Substitutions in an antibody Fv against molybdopterin-guanine dinucleotide biosynthesis protein B

The target was molybdopterin-guanine dinucleotide biosynthesis protein B from Thalassobacillus.

Target sequence: MPKASSFPIIQVIGYKNSGKTTMVNRLIRYASDHNIKTASLKHHGHQDSLTPIHAGTDSYTHKESGAFITGVEGGGSLQLEFGEDIDVSLDQLIKIYESFSPGLLVVEGYKQEVHPKIVMIRKEADLELITTVSNIKAIIRWNAQLENPSEDIPVFELEHIDDHLAELIYLCKEV

Starting Fv, numbered sequentially along each chain: VH: QITLKESGPTLVKPTQTLTLTCTFSGFSVSTKTIFLSWIRQPPGKALEWLASILTIENNRYNPSLKSRLTVTKDTSKNQVVLTMTNMDPVDTATYYCARPLQIRFDYWGQGTLVTVSS VL: DIQMTQSPSSLSTSVGDRVTITCRASQDIYRNLAWYQQKPGKAPKLLIYDATSLKSGVASRFSGSGSGTDFTFTISSLQPEDVATYFCQQNLGNIATFGQGTKLEIK

The two are predicted to dock like this:
């Protein structure tokens, strides 16, 4: 199977406070409102440990006893938690999502990964990001004074982004 | 309109330090956020990326040459400067400055040939 | 480093002919490949990015195809002004690496 997944993957990238999370949430809401099973993933860039999802439950006691992966299933819900020191690639994570047949995966971060990207630009220094990453399909700028150095990449104004969500998803679909 | 022009010596002796200047104009962003790369081409051989000047603290260097390379920017003169130490005849090449975009290069200077020879 | 290997190293053909040049990456680079034209004594010019996308202002006779490790550059009908060296470049990694080039001449 080619590297391309069986469902669209959209990365939303940008520096701190560039509006990534807001943009991810708008894409998810739009896709969900149009009956697309939408998944999400965030790269946690800090060294801090993640907050446990189900602390204080029986499954958490399994983790404290040394389980590498813990899970709880019931009532149509699933919670999975992997242990610390996981060296997992984005490709491995995508394979996990693929088992559940999502119609879209929206990824916050992972700047150096290869999937179609929407780039958030808040200030002039953020333009560095456009030079150092690949597969950019759209640029979302906070301010019209932030010039796009490339005539080949569509630029959108954050102020009007709700009018362009369908187009953003379309631009990020690979052949 | 973006323009890039390389300048510097055309002949350098082995062991000397090469200093090349790229003078830029026509960018729509402030000169403090101008991003440029240095790329060389030995006669009849493949292009080789050397370095990129980006925002402060984020300059990039070809790892095989990093100990010999420094890039700096002088915004008051609209210039980027490449310094390469301990030149050798194998470093004979045309040296270009170029604009990086998505790790590729959409604008190039005309290049300057640097010959390293006794 | 990701190595880029082109073939042929040189090619001589006639005006109007279809030209095909190939480029192979040493590892999967997905669609992270660019094609450049370099006329004698001139700086390179970017023609194609993301393996298949034609840069604005570039003639439609130029095209690219492929993904993964094997890529093809095509000139559908060779013109006299197309005499140049053509080369590929991967842009997946932090280090841009270039193919050796294919020198194209007219018979």

All structures and effects on binding were computational predictions, not measurements.

The first candidate carried heavy-chain S30A+N58R+R99F. In the starting design, the initial reference, these residues hydrogen-bonded to target E124, E128 and the P149 backbone, respectively. The interface was predicted to be far less stable. No reliable pose emerged, perhaps because polar anchors had changed in all three heavy-chain loops at once.

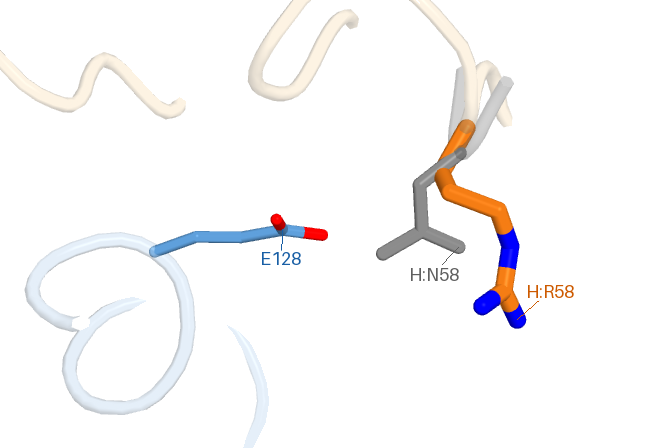
Heavy-chain N58R overlaid on the reference pose near target E128, with the old side chain gray, the new orange and the target blue. Here and below, any dashes link polar atoms that lie close in one sampled model; some don't hold up in repeat predictions, and the text doesn't count them.

Heavy-chain T33R+R99W+L101K replaced residues touching target E124, P149 and the I130/S150 pair, respectively. This candidate was a far worse predicted binder than the reference. Its placement was uncertain, though a charged lysine would plausibly suit hydrophobic I130 less than leucine did.

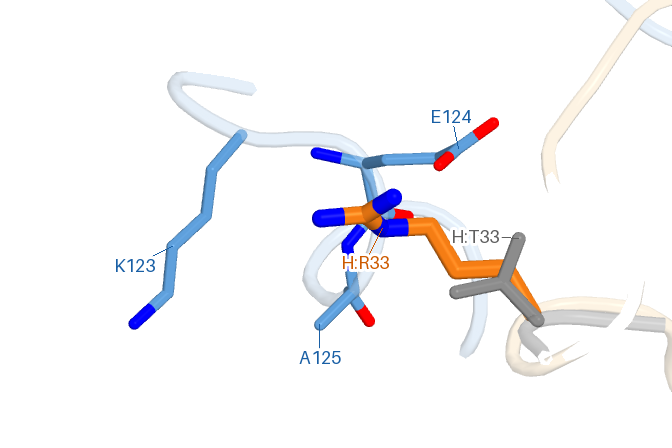
Heavy-chain T33R overlaid on the reference pose near target K123, E124 and A125.

Heavy-chain L54N+T55K+Q102F altered two residues against target E128 and a glutamine bonded to the target backbone at I130, N135 and I136. Modelled binding was much weaker, with no dependable pose. Phenylalanine cannot supply glutamine's side-chain hydrogen bonds, which may have contributed.

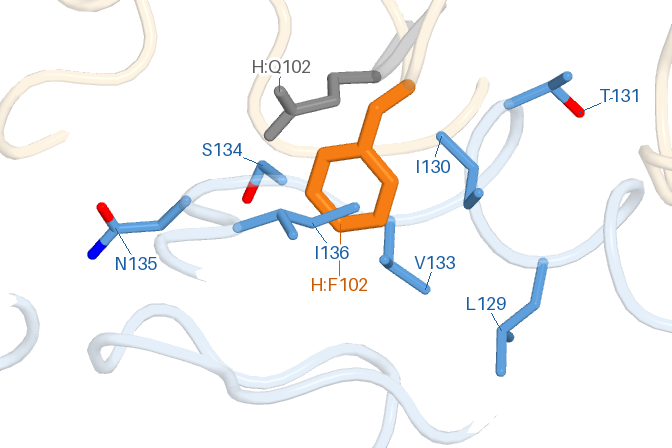
Heavy-chain Q102F overlaid on the reference pose near target I130, N135 and I136.

In heavy-chain T33N+F35K+L54Y, the threonine had touched target E124, the leucine E128, and the phenylalanine L127, E128 and T131. The computed interface was far less stable, and its geometry was unresolved. Exchanging an aromatic ring for a charge beside target L127 probably cost hydrophobic packing.

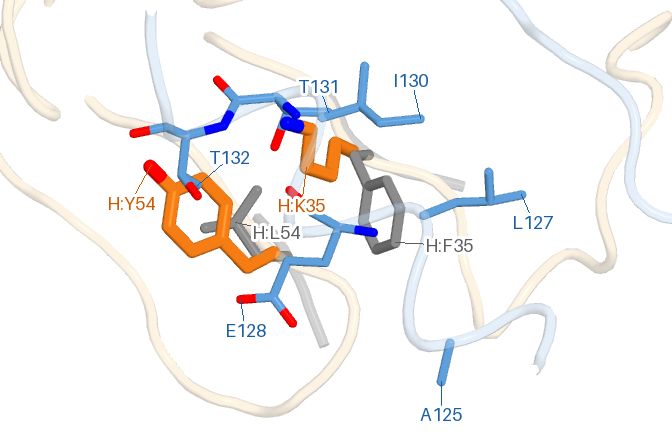
Heavy-chain F35K+L54Y overlaid on the reference pose near target L127, E128 and T131.

Heavy-chain L54H was combined with light-chain N32F+S56R. The leucine had rested against target E128, while the light-chain residues hydrogen-bonded to target S134 and D152. Predicted binding about matched the reference, which was retained. Histidine bonded to target T131, phenylalanine met V114 and N135, and arginine formed a salt bridge with E151. These gains may have been offset as heavy-chain S30 and T55 lost their hydrogen bonds.

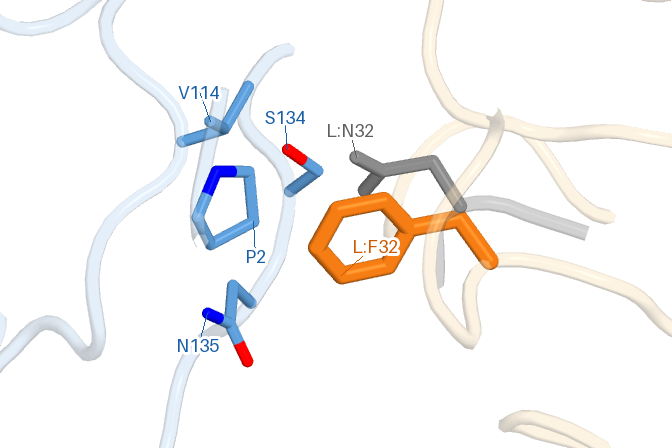
Light-chain N32F near target V114, S134 and N135.

Heavy-chain V29E+N58V+L101V changed residues contacting target E124, E128 and the I130/S150 pair, respectively. The candidate was expected to bind much more weakly and could not be placed reliably. Possible causes were repulsion between the new glutamate and target E124, and valine's inability to replace the hydrogen bond to E128.

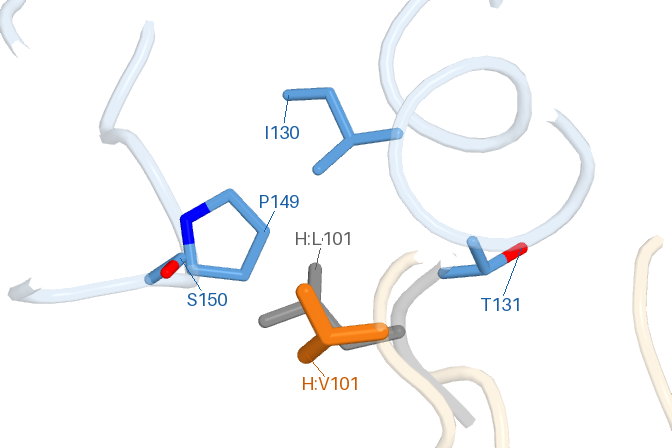
Heavy-chain L101V near target I130 and S150.

Next came heavy-chain S30N+L54I+I103A. The serine had hydrogen-bonded to target E124, the leucine had touched E128, and the isoleucine had lain against T132 and V133 while bonding backbone to backbone with T131. The predicted interface was far more stable, and this candidate became the reference.

The pose shifted. Heavy-chain N30 bonded to target E147, heavy-chain I54 met target L127 and T131, and heavy-chain A103 kept only the backbone bond. Heavy-chain F35 left target E128 and gained I130 and P149. The smaller alanine may have let the Fv settle with this ring on a more hydrophobic surface, although no substitution was tested alone.

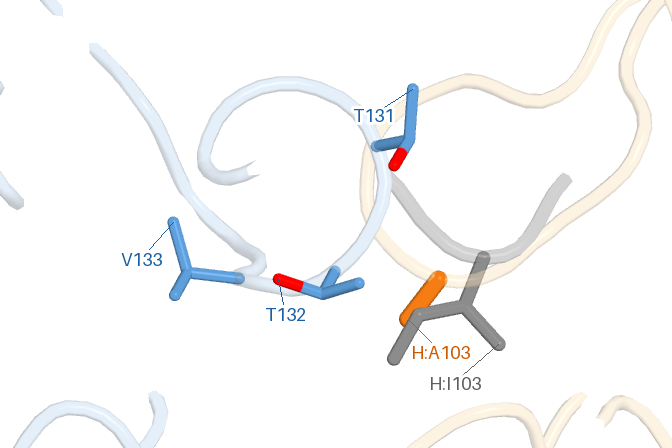
Heavy-chain I103A near target T131, T132 and V133.

On this background, heavy-chain N30Q+R60Q+R99F replaced a hydrogen bond partner of target E147, an arginine grazing T132, and the arginine bonded to the P149 backbone. The candidate was a far worse predicted binder, without a trustworthy pose. As in the earlier aromatic replacements of heavy-chain R99, loss of its hydrogen bond was a plausible cause.

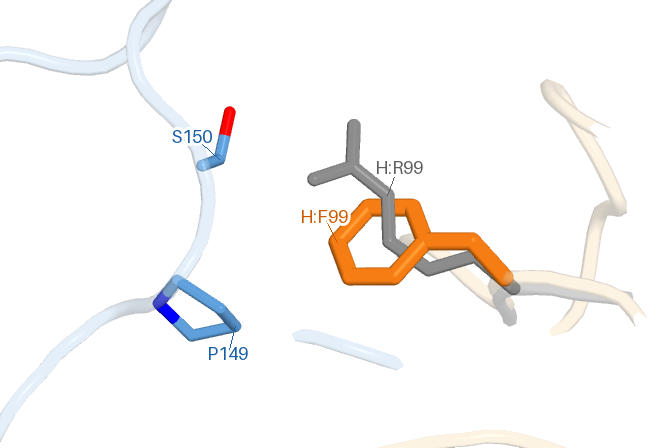
Heavy-chain R99F overlaid on the reference pose near target P149 and S150.

Heavy-chain R99H+P100S was paired with light-chain N91D. The arginine had bonded to target P149, the proline had rested on T131, and the asparagine had brushed T131 and T132. Computed binding fell sharply. All three new residues made only marginal contact, suggesting that histidine lacked arginine's reach and serine lacked proline's packing surface.

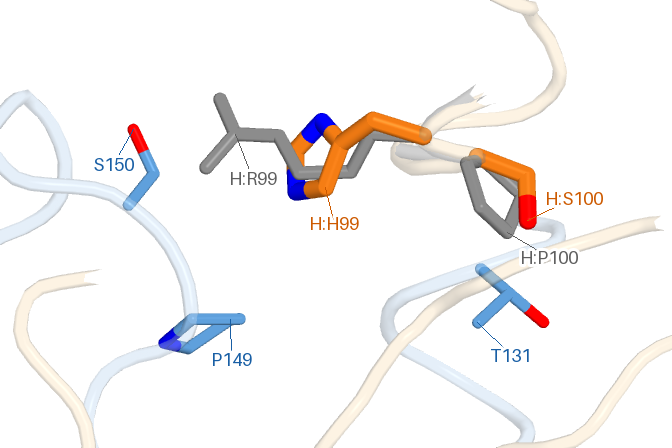
Heavy-chain R99H+P100S near target T131, P149 and S150.

In heavy-chain K32N+I54V+Q102N, the lysine had lacked a steady contact, the isoleucine had touched target L127 and T131, and the glutamine had bonded to I130, N135 and I136. The modelled interface was far less stable. Heavy-chain N102 nevertheless kept the glutamine's contacts, while valine exchanged target T131 for E128. Heavy-chain R104 lost a hydrogen bond to target S134, and some packing against target E147 and Q112 disappeared, but the contacts did not clearly explain so large a decline.

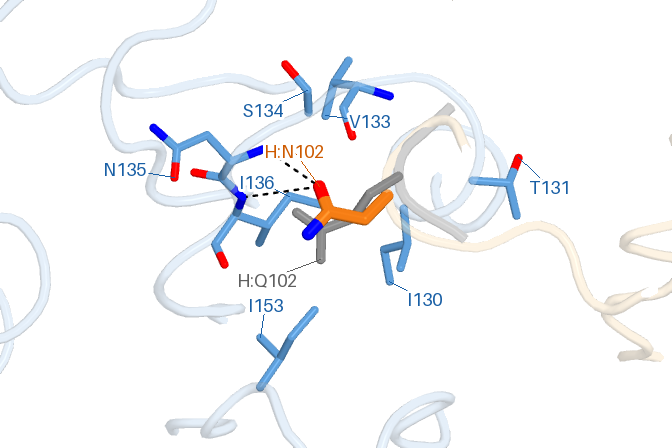
Heavy-chain Q102N near target I130, S134, N135 and I136.

Heavy-chain S28N+F35I+Q102W changed a serine with no steady contact, the ring covering target L127, I130, T131 and P149, and the same backbone-binding glutamine. Predicted binding was far worse than for the reference, and no pose was well defined. Isoleucine may have covered too little surface, and tryptophan may have been too bulky for the glutamine's site.

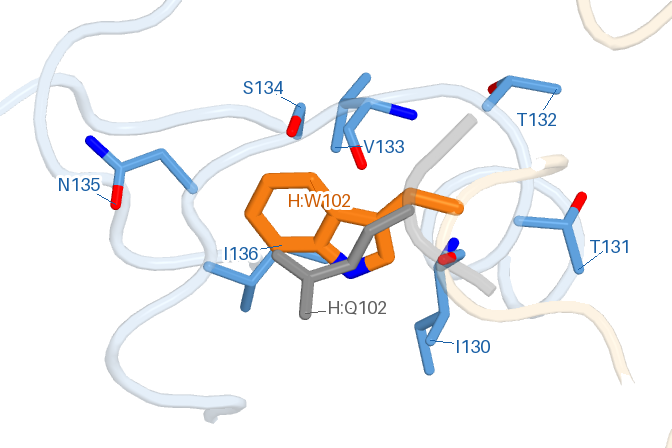
Heavy-chain Q102W overlaid on the reference pose near target I130, N135 and I136.

Heavy-chain T33A+P100L with light-chain L92Y altered residues touching target E147, T131 and Q112, respectively. Expected binding was about the same, so the reference stood. Alanine lost threonine's hydrogen bond to the target E147 backbone, while leucine and tyrosine preserved the packing on T131 and Q112. That bond was apparently dispensable, or its loss was compensated.

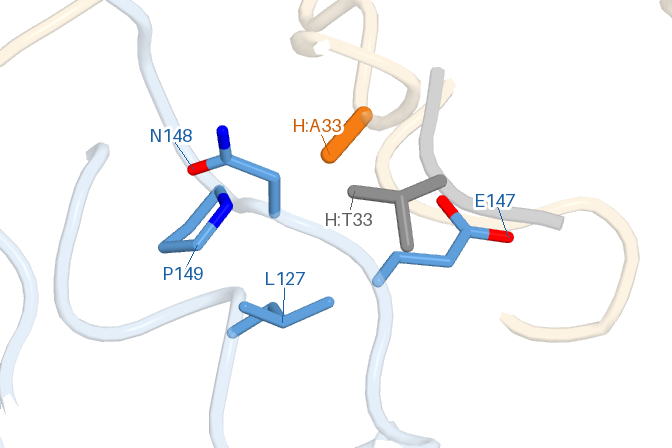
Heavy-chain T33A near target L127, E147 and P149.

In light-chain N91L+L92R+G93D, the asparagine had brushed target T131 and T132, the leucine had lain against Q112, and the glycine had lacked a steady partner. The interface was predicted to be more stable, and this candidate became the reference. Local contacts changed little, with aspartate just reaching target Q112. Elsewhere, heavy-chain R99 gained a salt bridge to target E151, heavy-chain Q102 a backbone bond to target T131, and heavy-chain I54 packing against target E128. The benefit may therefore have been indirect, through better seating of the heavy chain.

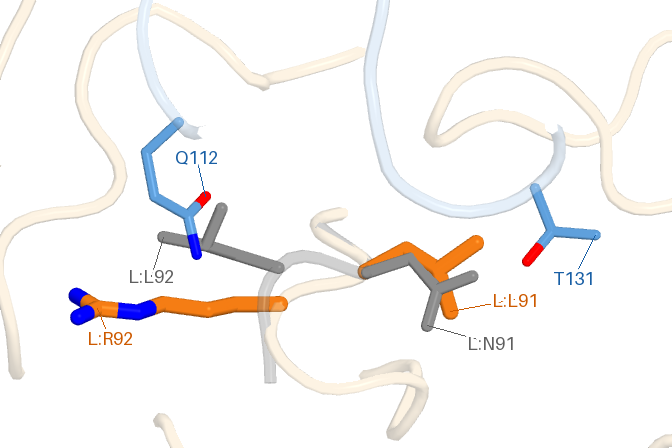
Light-chain N91L+L92R near target Q112 and T131.

Heavy-chain Q102S was joined with light-chain Y30K+R92L. The glutamine had engaged target I130, T131 and S134 through I136; both light-chain residues had touched target Q112, and the tyrosine also E113. This candidate was a worse predicted binder than the reference. The light-chain replacements kept those contacts, but serine retained only the backbone bonds to target I130 and T131, probably being too short to reach further. Light-chain D50 also lost its hydrogen bond to target S134.

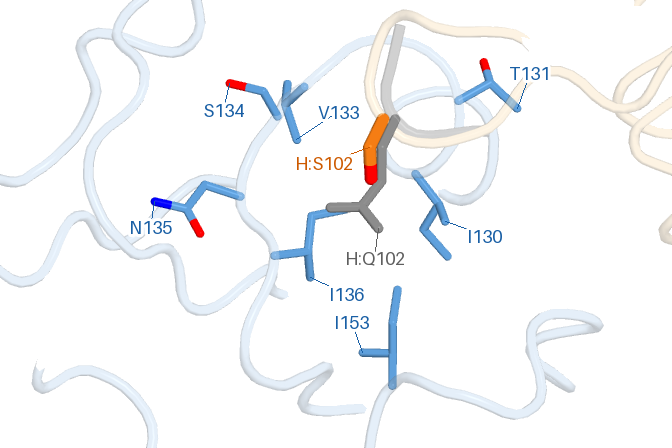
Heavy-chain Q102S near target I130, T131, N135 and I136.

Heavy-chain Y107N with light-chain L91D+R92K replaced residues that grazed target E151, grazed T131 and T132, and rested on Q112, respectively. Modelled binding weakened. Lysine still met target Q112, but heavy-chain R99 lost its salt bridge and light-chain N94 its hydrogen bond to target T131. Both candidates with aspartate at light-chain position 91 had now declined, suggesting that a negative charge there was unfavorable.

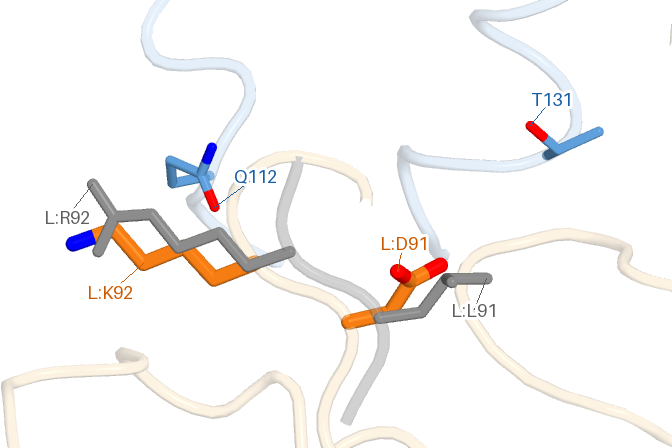
Light-chain L91D+R92K near target Q112 and T131.

Heavy-chain Q102Y was combined with light-chain R31W+R92N. The glutamine had bonded to the target backbone, the first arginine had touched target P2 and V114 and formed a salt bridge with target D91, and the second had met Q112. The computed interface was far less stable, with no reliable pose. Both the aromatic replacement of glutamine and the removal of the salt-bridging charge could have contributed.

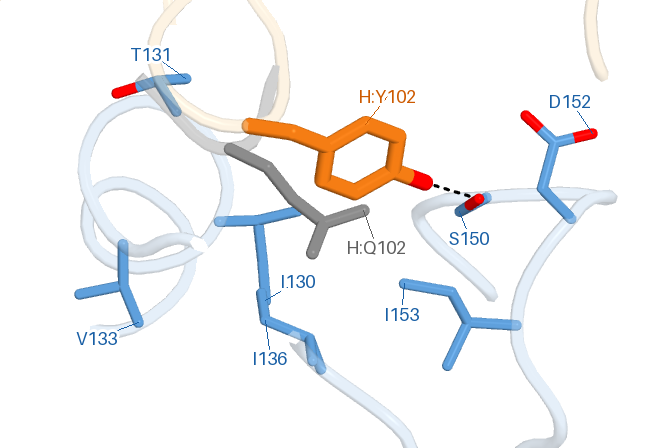
Heavy-chain Q102Y near target I130, T131 and I136.

The best design overall thus carried heavy-chain S30N+L54I+I103A and light-chain N91L+L92R+G93D. Its interface was modelled with confidence, and its predicted binding was far better than that of the starting Fv.

Final Fv: VH: QITLKESGPTLVKPTQTLTLTCTFSGFSVNTKTIFLSWIRQPPGKALEWLASIITIENNRYNPSLKSRLTVTKDTSKNQVVLTMTNMDPVDTATYYCARPLQARFDYWGQGTLVTVSS VL: DIQMTQSPSSLSTSVGDRVTITCRASQDIYRNLAWYQQKPGKAPKLLIYDATSLKSGVASRFSGSGSGTDFTFTISSLQPEDVATYFCQQLRDNIATFGQGTKLEIK

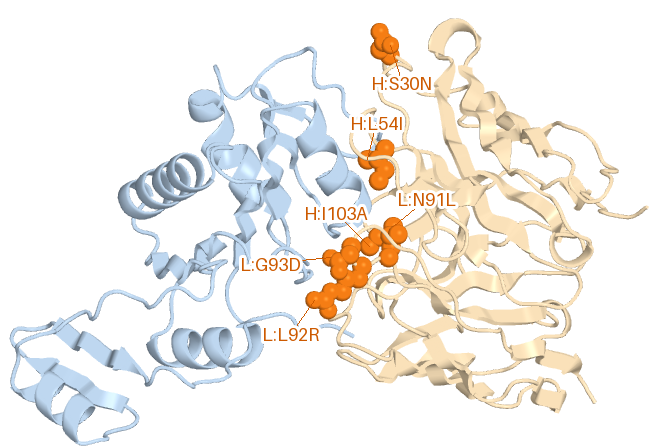
The final complex, with the target pale blue, the Fv pale orange and the substituted side chains as orange spheres.

The predictions favored an interface built around target L127 through I136 and the loop containing P149. Its core was a glutamine at heavy-chain 102 bonding to the target backbone, an arginine at heavy-chain 99 reaching target P149 and E151, and an aromatic ring at heavy-chain 35 covering hydrophobic surface. A small residue at heavy-chain 103 was favored together with isoleucine at 54 and asparagine at 30. Light-chain leucine, arginine and aspartate at 91 to 93 were likewise favored as a set, while light-chain Y30, R31 and N32 held target Q112 through V114.

The predictions disfavored candidates with aromatic or shorter residues at heavy-chain 99 or 102, without the ring at heavy-chain 35, or with aspartate at light-chain 91. Because substitutions always came in groups, these preferences at single positions remained inferences.